Interviewer: The target is a bifunctional deaminase-reductase domain protein from Bacteroides.

Target sequence: MRKIILYISATIDMQIASKEGTHKWLADYPNPDKKEYGWKEFYKDIDVLIMGGKTYRSIQNMGIGWPYGDKVSYVITRQNREASNDQLHFINEEWIEKIRELKKEEGKDIWLVGGSEILSVLLKEKLIDKMIIVQYPILLGPGIPLFQGNQEVSMWSIIRHRIYENGILYTEYSRH

Starting binder: DDDDDDDDELYEKLEEMFKKVLKAEDFKDDDNSEEFKFMKKDFKDFMKDGRKNDDNLDFVLYFLHLMLQFLWAQD

The two are predicted to dock like this:
């Protein structure tokens, strides 16, 4: 069974971006020890990616080649204009059932790359198994919240936790 | 030990590029933007260097993740 994992940075008030596009809180936060806050260990255990069409187009618009070479990616989009191949699959109809099928396969875990709409649906369907939240000790105020829309109450256990010297909290949550 | 210094240099270059992107108040992922065009060229060069070394690739992909978080939060 594969787990679907969210890895994301957020503020104390669970914002992931400022409302007006000013992102000095992330860019200017001191990181003298050059930490990646568990990214390397997280990414090493991933062999499947799930993303929405906007996330896919953002990666494509960078013109850098597909950056996730040895991993298999699934793009959830109604604009299925590109041909799938072994590395990159485009799914439209019944994508939730396809995700359930992926979770039943043998292998490493699934990274939910983005975006907000897919996260909300996967949370509603109880398909997010783990959330890794890298929390910055910053109170941002009005911004773009990590959790959008009406979410049902759910219970989560902390299975790993680390406090970095620069005040960053790494917390790994597992769904009950 | 010397490998640690090389990792710090790449990290610092990526951090500097990332700060420029996130501080550009009019930044967009629009192909017509001159800032976006220059960012794509820089990031493409970092990807080339990252593909030569697994540790370098980890740094490049970490900063790509941070930039994607910025972009999909706009959705």
């Amino acid at each position: 069974m594969r787990k679907i994992i969210l890895y994301i940075s957020a503020t104390i008030d669970m914002q992931i971006a400022s409302k007006e596009g000013t992102h000095k809180w992330l860019a200017d936060y001191p990181n003298p020890d050059k930490k990646e806050y568990g990214w390397k260990e997280f990414y090493k255990d991933i062999d499947v990616l799930i993303m929405g069409g906007k996330t896919y187009r953002s990666i494509q618009n960078m013109g850098i080649g597909w950056p996730y070479g040895d991993k298999v990616s699934y793009v959830i989009t109604r604009q299925n204009r590109e041909a799938s191949n072994d590395q990159l699959h485009f799914i439209n109809e019944e994508w939730i059932e396809k995700i359930r099928e992926l979770k039943k396969e043998e292998g490493k875990d699934i990274w939910l790359v983005g975006g907000s709409e897919i996260l909300s649906v996967l949370l509603k369907e109880k398909l997010i198994d783990k959330m890794i939240i890298v929390q910055y000790p910053i109170l941002l105020g009005p911004g773009i919240p990590l959790f959008q829309g009406n979410q049902e109450v759910s219970m989560w256990s902390i299975i790993r936790h680390r406090i970095y010297e620069n005040g960053i909290l790494y917390t790994e949550y597992s769904r009950h | 030990d010397d490998d640690d210094d090389d990792d710090d240099e790449l990290y610092e270059k990526l951090e500097e590029m990332f700060k420029k992107v996130l501080k550009a108040e009019d930044f967009k992922d629009d192909d017509n933007s001159e800032e976006f065009k220059f960012m794509k060229k820089d990031f493409k060069d970092f990807m080339k260097d990252g593909r030569k070394n697994d540790d370098n690739l980890d740094f490049v992909l970490y900063f790509l993740h941070l930039m994607l978080q910025f972009l999909w939060a706009q959705d």

Designer: All structures and binding outcomes here are predictions from modeled interfaces, not measurements.

Interviewer: What comes of the binder replacements Met47→Tyr and Asp58→Met, both in helices?

Designer: Computed binding goes up sharply, making this the incumbent. Tyr47 lies against target Ile64 and Pro67, as methionine does. Met58 keeps the backbone hydrogen bond to target Trp39 and contact with target Lys40, and adds target Tyr43. That aromatic neighborhood may prefer an uncharged side chain, though either replacement could be responsible.

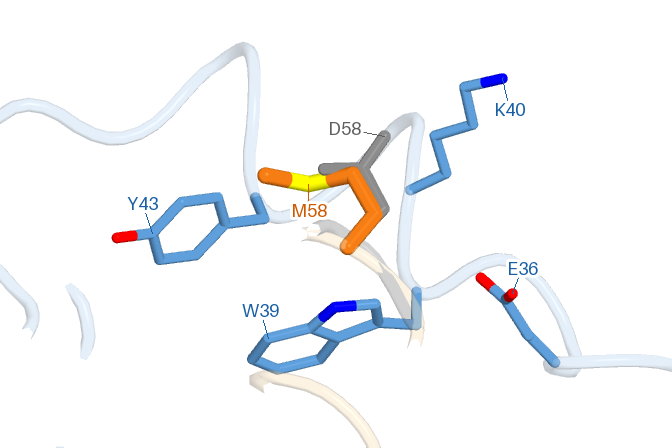
Asp58→Met beside target Trp39, Lys40 and Tyr43, with the old side chain gray, the new orange and target residues blue. Here and below, any dashes link polar atoms that lie close in one sampled model; the text counts only contacts that most of the models share.

Interviewer: And Glu12→Leu with Lys23→Leu, in the second helix?

Designer: They are predicted to weaken binding, so the incumbent stays. The leucines still touch the target but cannot form the salt bridges from Glu12 to target Lys34 and from Lys23 to target Asp28, a plausible cost.

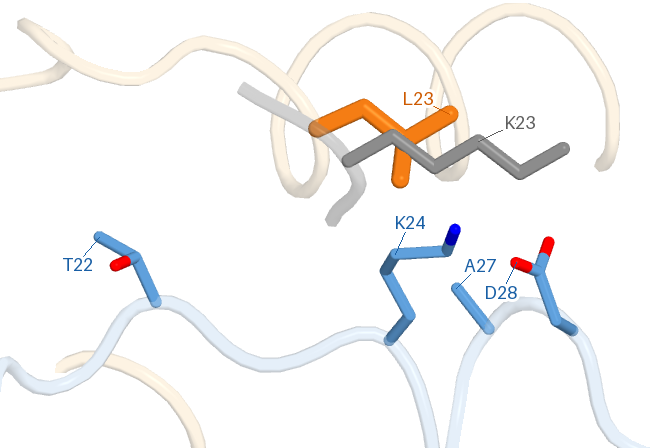
Lys23→Leu with target Lys24, Ala27 and Asp28.

Interviewer: What about Glu12→Trp with Leu71→Ile, in the fourth helix?

Designer: Computed binding is essentially unchanged, and the incumbent remains. Trp12 trades the salt bridge for packing against target Pro32 and Lys34, while binder Asp8 pairs with that lysine, perhaps compensating. Ile71 meets target Lys54, whereas leucine only grazes target Ser58.

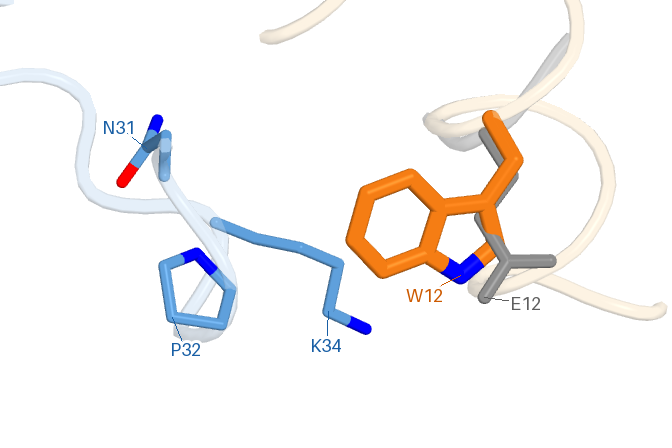
Glu12→Trp with target Asn31, Pro32 and Lys34.

Interviewer: How does Phe36→Tyr, in the third helix, fare with Trp72→Leu, in the tail?

Designer: The pair is expected to enhance affinity and becomes the incumbent. Tyr36 loosens contact with target Asn61 and Met62. Trp72 occupies a pocket lined by target Ile16 and Gly114 through Ser116; Leu72 stays outside, its backbone hydrogen-bonding to target Ser58. Binder Phe70 gains target Ser9 and Ile16, so the benefit may come from the surroundings resettling.

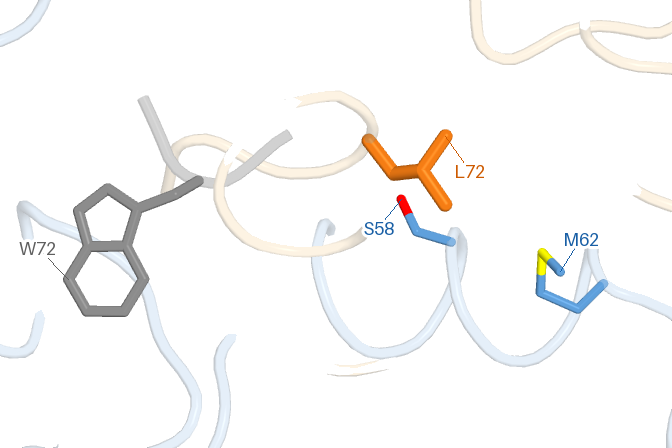
Trp72→Leu near target Ser58 and Met62, with the old binder laid onto the new pose.

Interviewer: Next, the helical positions Phe43→Tyr and Gln69→Ile?

Designer: Computed binding falls steeply, and no reliable pose emerges. In the incumbent, which stays, Phe43 rests on target Met62 and Ile64, while Gln69 hydrogen-bonds to the backbone of target Ser9 and Ile16. Isoleucine's side chain cannot make those bonds, and a hydroxyl may suit the greasy patch poorly.

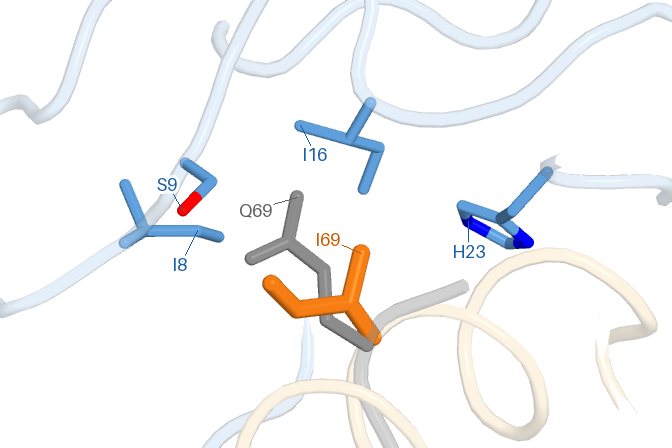
Gln69→Ile with target Ile8, Ser9, Ile16 and His23.

Interviewer: What about Leu22→Ile, in the second helix, and Asp75→Asn, at the tail's tip?

Designer: This variant is predicted to bind much more weakly and is dropped. Ile22 loses target Leu26 and a backbone hydrogen bond to target His23. Asp75 hydrogen-bonds to the backbone of target Lys54, Gly115 and Ser116, but Asn75 merely brushes Lys54. Branching at 22 and charge at 75 may both matter.

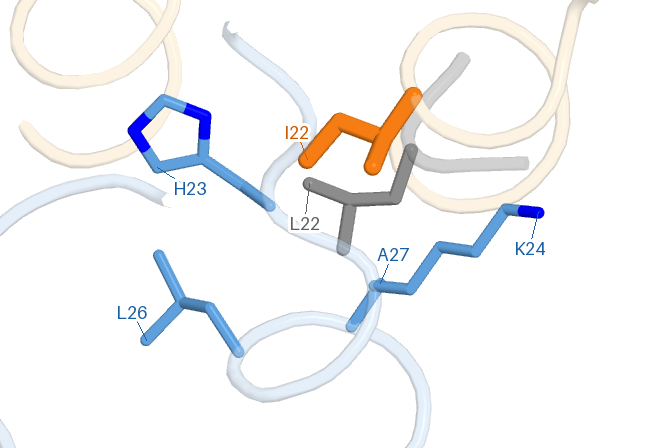
Leu22→Ile with target His23, Leu26 and Ala27.

Interviewer: And Lys40→Tyr with Phe43→Lys, in the third helix?

Designer: They are expected to reduce affinity greatly, leaving no trustworthy pose, so the incumbent holds. Its Lys40 hydrogen-bonds to the backbone of target Asn61 and joins Phe43 against target Met62. A charge replacing that ring probably suits the hydrophobic surface badly.

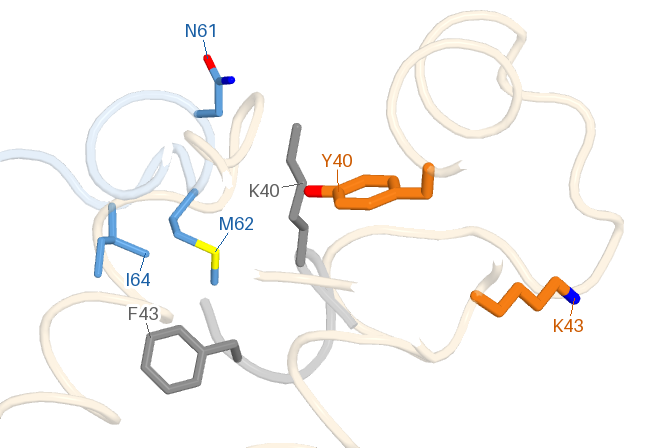
Lys40→Tyr and Phe43→Lys near target Asn61, Met62 and Ile64, with the variant laid onto the earlier design's pose.

Interviewer: What happens with Tyr36→Phe and Leu71→Ala?

Designer: Computed binding goes far down, and neither is kept. Phe36 regains packing on target Asn61, while position 71 touches the target only lightly either way. Binder Leu22 and Lys23 lose some packing, but the contacts don't explain so large a drop.

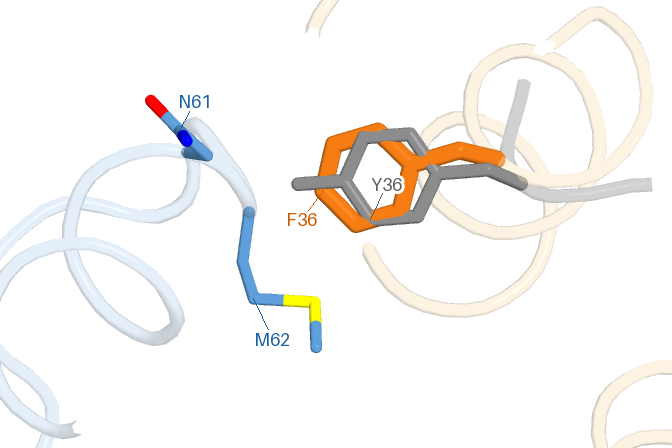
Tyr36→Phe with target Asn61 and Met62.

Interviewer: And in the tail, Leu72→Phe with Gln74→Val?

Designer: These are predicted to weaken binding substantially, so the incumbent stands. Phe72 enters the pocket, reaching target Leu6, Ile8 and Ile16, while binder Phe70 loses target Ser9 and Ile16. Val74 trades packing on target Ile144 for a backbone hydrogen bond to target Lys54. Filling the pocket may displace better contacts.

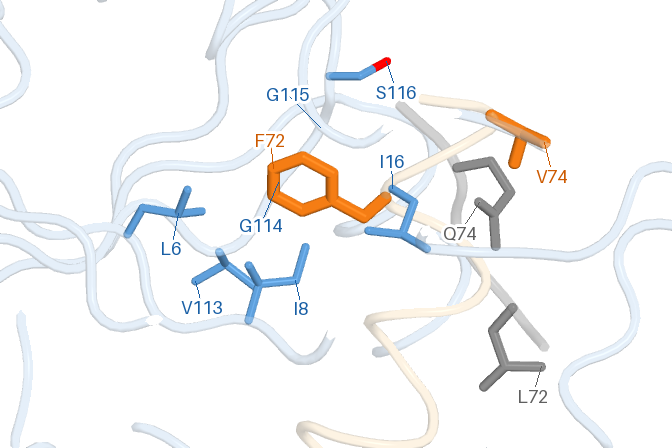
Leu72→Phe and Gln74→Val near target Ile8, Ile16 and Gly115, with the old binder laid onto the new pose.

Interviewer: How about Tyr11→Glu with Glu12→Leu?

Designer: The design is predicted to bind far more weakly and is set aside. Tyr11's hydrogen bonds to target Asn31 and the Lys35 backbone disappear, along with Glu12's salt bridge. Both new residues only skim target Lys34, so a neighboring glutamate apparently cannot substitute.

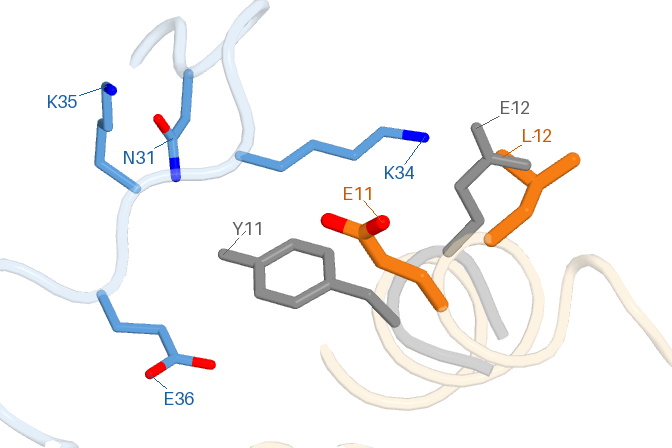
Tyr11→Glu and Glu12→Leu with target Asn31, Lys34 and Lys35.

Interviewer: What of Glu25→Gln, in a loop, with Tyr47→Glu?

Designer: Computed binding drops heavily, leaving the incumbent in place. Gln25 loosens contact with target Thr22. Glu47 loses target Pro67 and hardly reaches Ile64, suggesting that this nonpolar patch prefers tyrosine or methionine to a carboxylate.

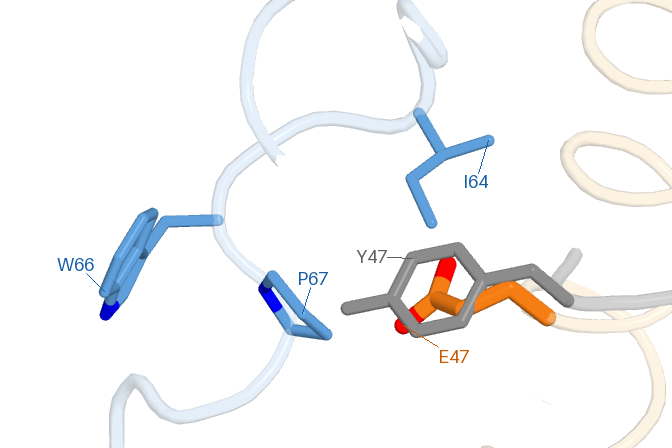
Tyr47→Glu with target Ile64, Trp66 and Pro67.

Interviewer: And Ala73→His with Gln74→Glu, in the tail?

Designer: Together they are predicted to strengthen binding, giving a new incumbent. Position 73 moves from target Thr55 to Ile144, taking over from Gln74. Glu74 hydrogen-bonds to the backbone of target Lys54, Thr55 and Gly115, and to Thr55's side chain. Backbone amides and a hydroxyl suit a carboxylate, though His73 may contribute too. Binder Asp29 also gains a salt bridge to target Lys54.

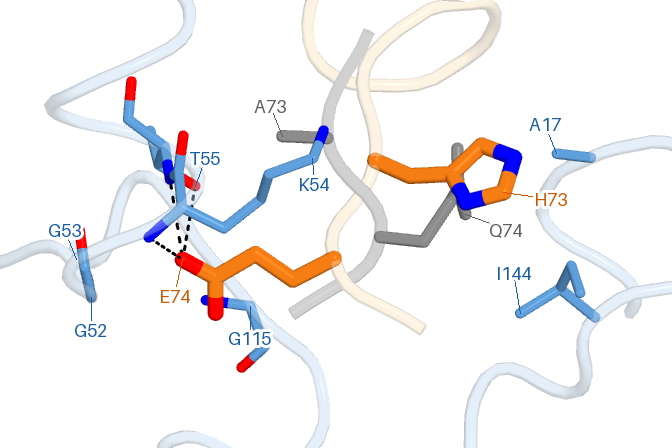
Ala73→His and Gln74→Glu with target Lys54, Thr55, Gly115 and Ile144.

Interviewer: What does Glu25→Tyr with Asp75→Met do?

Designer: It is expected to reduce affinity sharply and isn't carried forward. Tyr25 loses target Thr22. Asp75 by now only grazes target Ile144, whereas Met75 enters the pocket by target Ile8 and Ile16. Binder Asp29 and Leu72 lose their bonds to target Lys54, perhaps because the tail shifts.

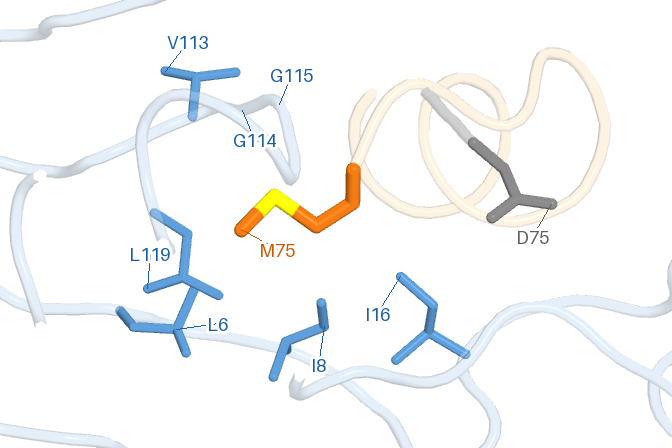
Asp75→Met near target Ile8, Ile16 and Gly114, with the old binder laid onto the new pose.

Interviewer: Then the helical positions Phe18→Trp and Leu64→Asn?

Designer: Computed binding goes down markedly, so the incumbent stays. The pose shifts, Trp18 loses phenylalanine's contact with target Leu26, and Asn64 gives up target Pro67 and scarcely touches Tyr68. Extra bulk at 18 or polarity at 64 could spoil the hydrophobic fit.

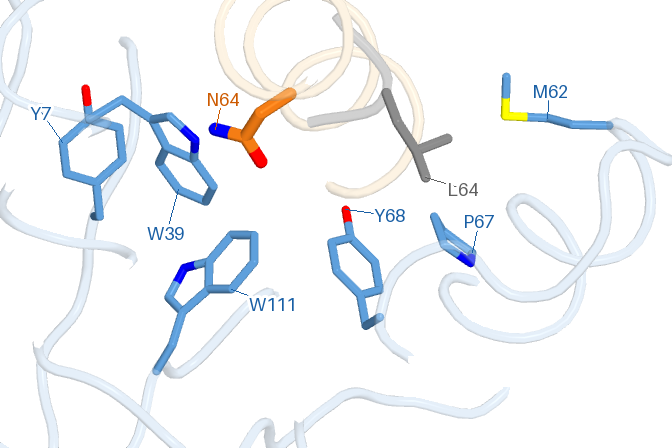
Leu64→Asn with target Met62, Pro67 and Tyr68.

Interviewer: And Tyr62→Phe, in the fourth helix, with Leu72→Tyr?

Designer: This pair is predicted to bind much more weakly and is discarded. Phe62 keeps target Glu36 and Trp39. Tyr72 fills the pocket and hydrogen-bonds to target Ser116, but binder Leu22 loses its backbone bond to target His23 and its packing on Leu26. Again, a ring at 72 may cost contacts elsewhere.

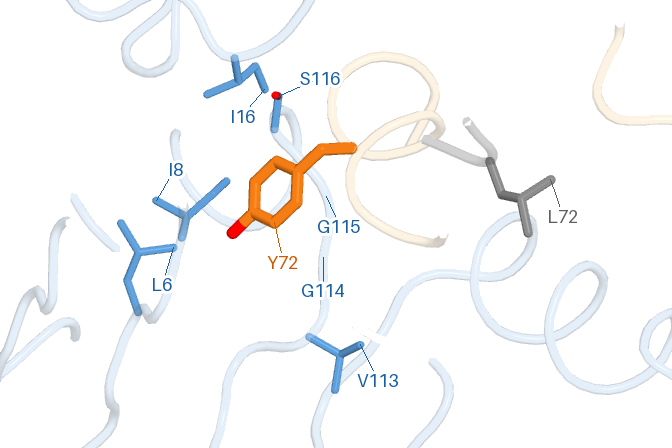
Leu72→Tyr near target Ile8, Ile16 and Ser116, with the old binder laid onto the new pose.

Interviewer: What about Lys40→Arg with Phe70→Thr, in the fourth helix?

Designer: They are predicted to weaken binding greatly, and the incumbent remains. Arg40 keeps target Met62 and hydrogen-bonds to the Asn61 backbone. Phe70 spans target Ser9, Ile16, Ala17, His23, Trp25 and Leu26, while the smaller Thr70 retains only His23, the likelier cause.

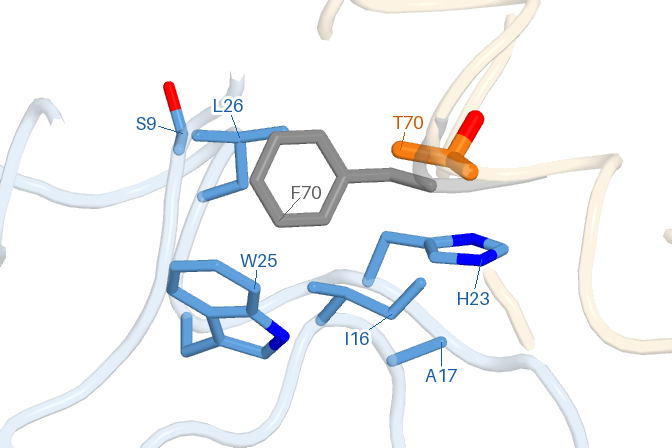
Phe70→Thr with target Ile16, His23, Trp25 and Leu26.

Interviewer: Which design comes out best?

Designer: The one carrying Phe36→Tyr, Met47→Tyr, Asp58→Met, Trp72→Leu, Ala73→His and Gln74→Glu. It is predicted to bind far more tightly than the start, with a confidently modeled interface.

Its sequence: DDDDDDDDELYEKLEEMFKKVLKAEDFKDDDNSEEYKFMKKDFKDFYKDGRKNDDNLMFVLYFLHLMLQFLLHED

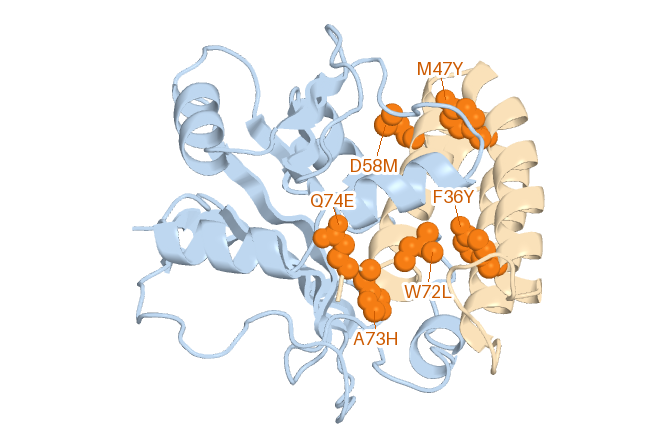
The final complex, target pale blue and binder pale orange, with side chains differing from the start as orange spheres.

Interviewer: What does this target want from a binder?

Designer: Replacements come in pairs, so individual roles are inferred. The predictions favor hydrophobic or aromatic binder residues at 43, 47 and 64 against the target's Met62 to Tyr68 stretch, methionine at 58 by target Tyr43, and Phe18, Leu22 and Phe70 around target Leu26. They favor Gln69 and Glu74 bonding to target backbone, Tyr11 beside target Lys34, and charged partners for target Asp28, Lys34 and Lys54. They disfavor polar or charged replacements on the hydrophobic patches, shrinking Phe70, and pushing bulky side chains from 72 or 75 into the pocket by target Ile8 and Ile16.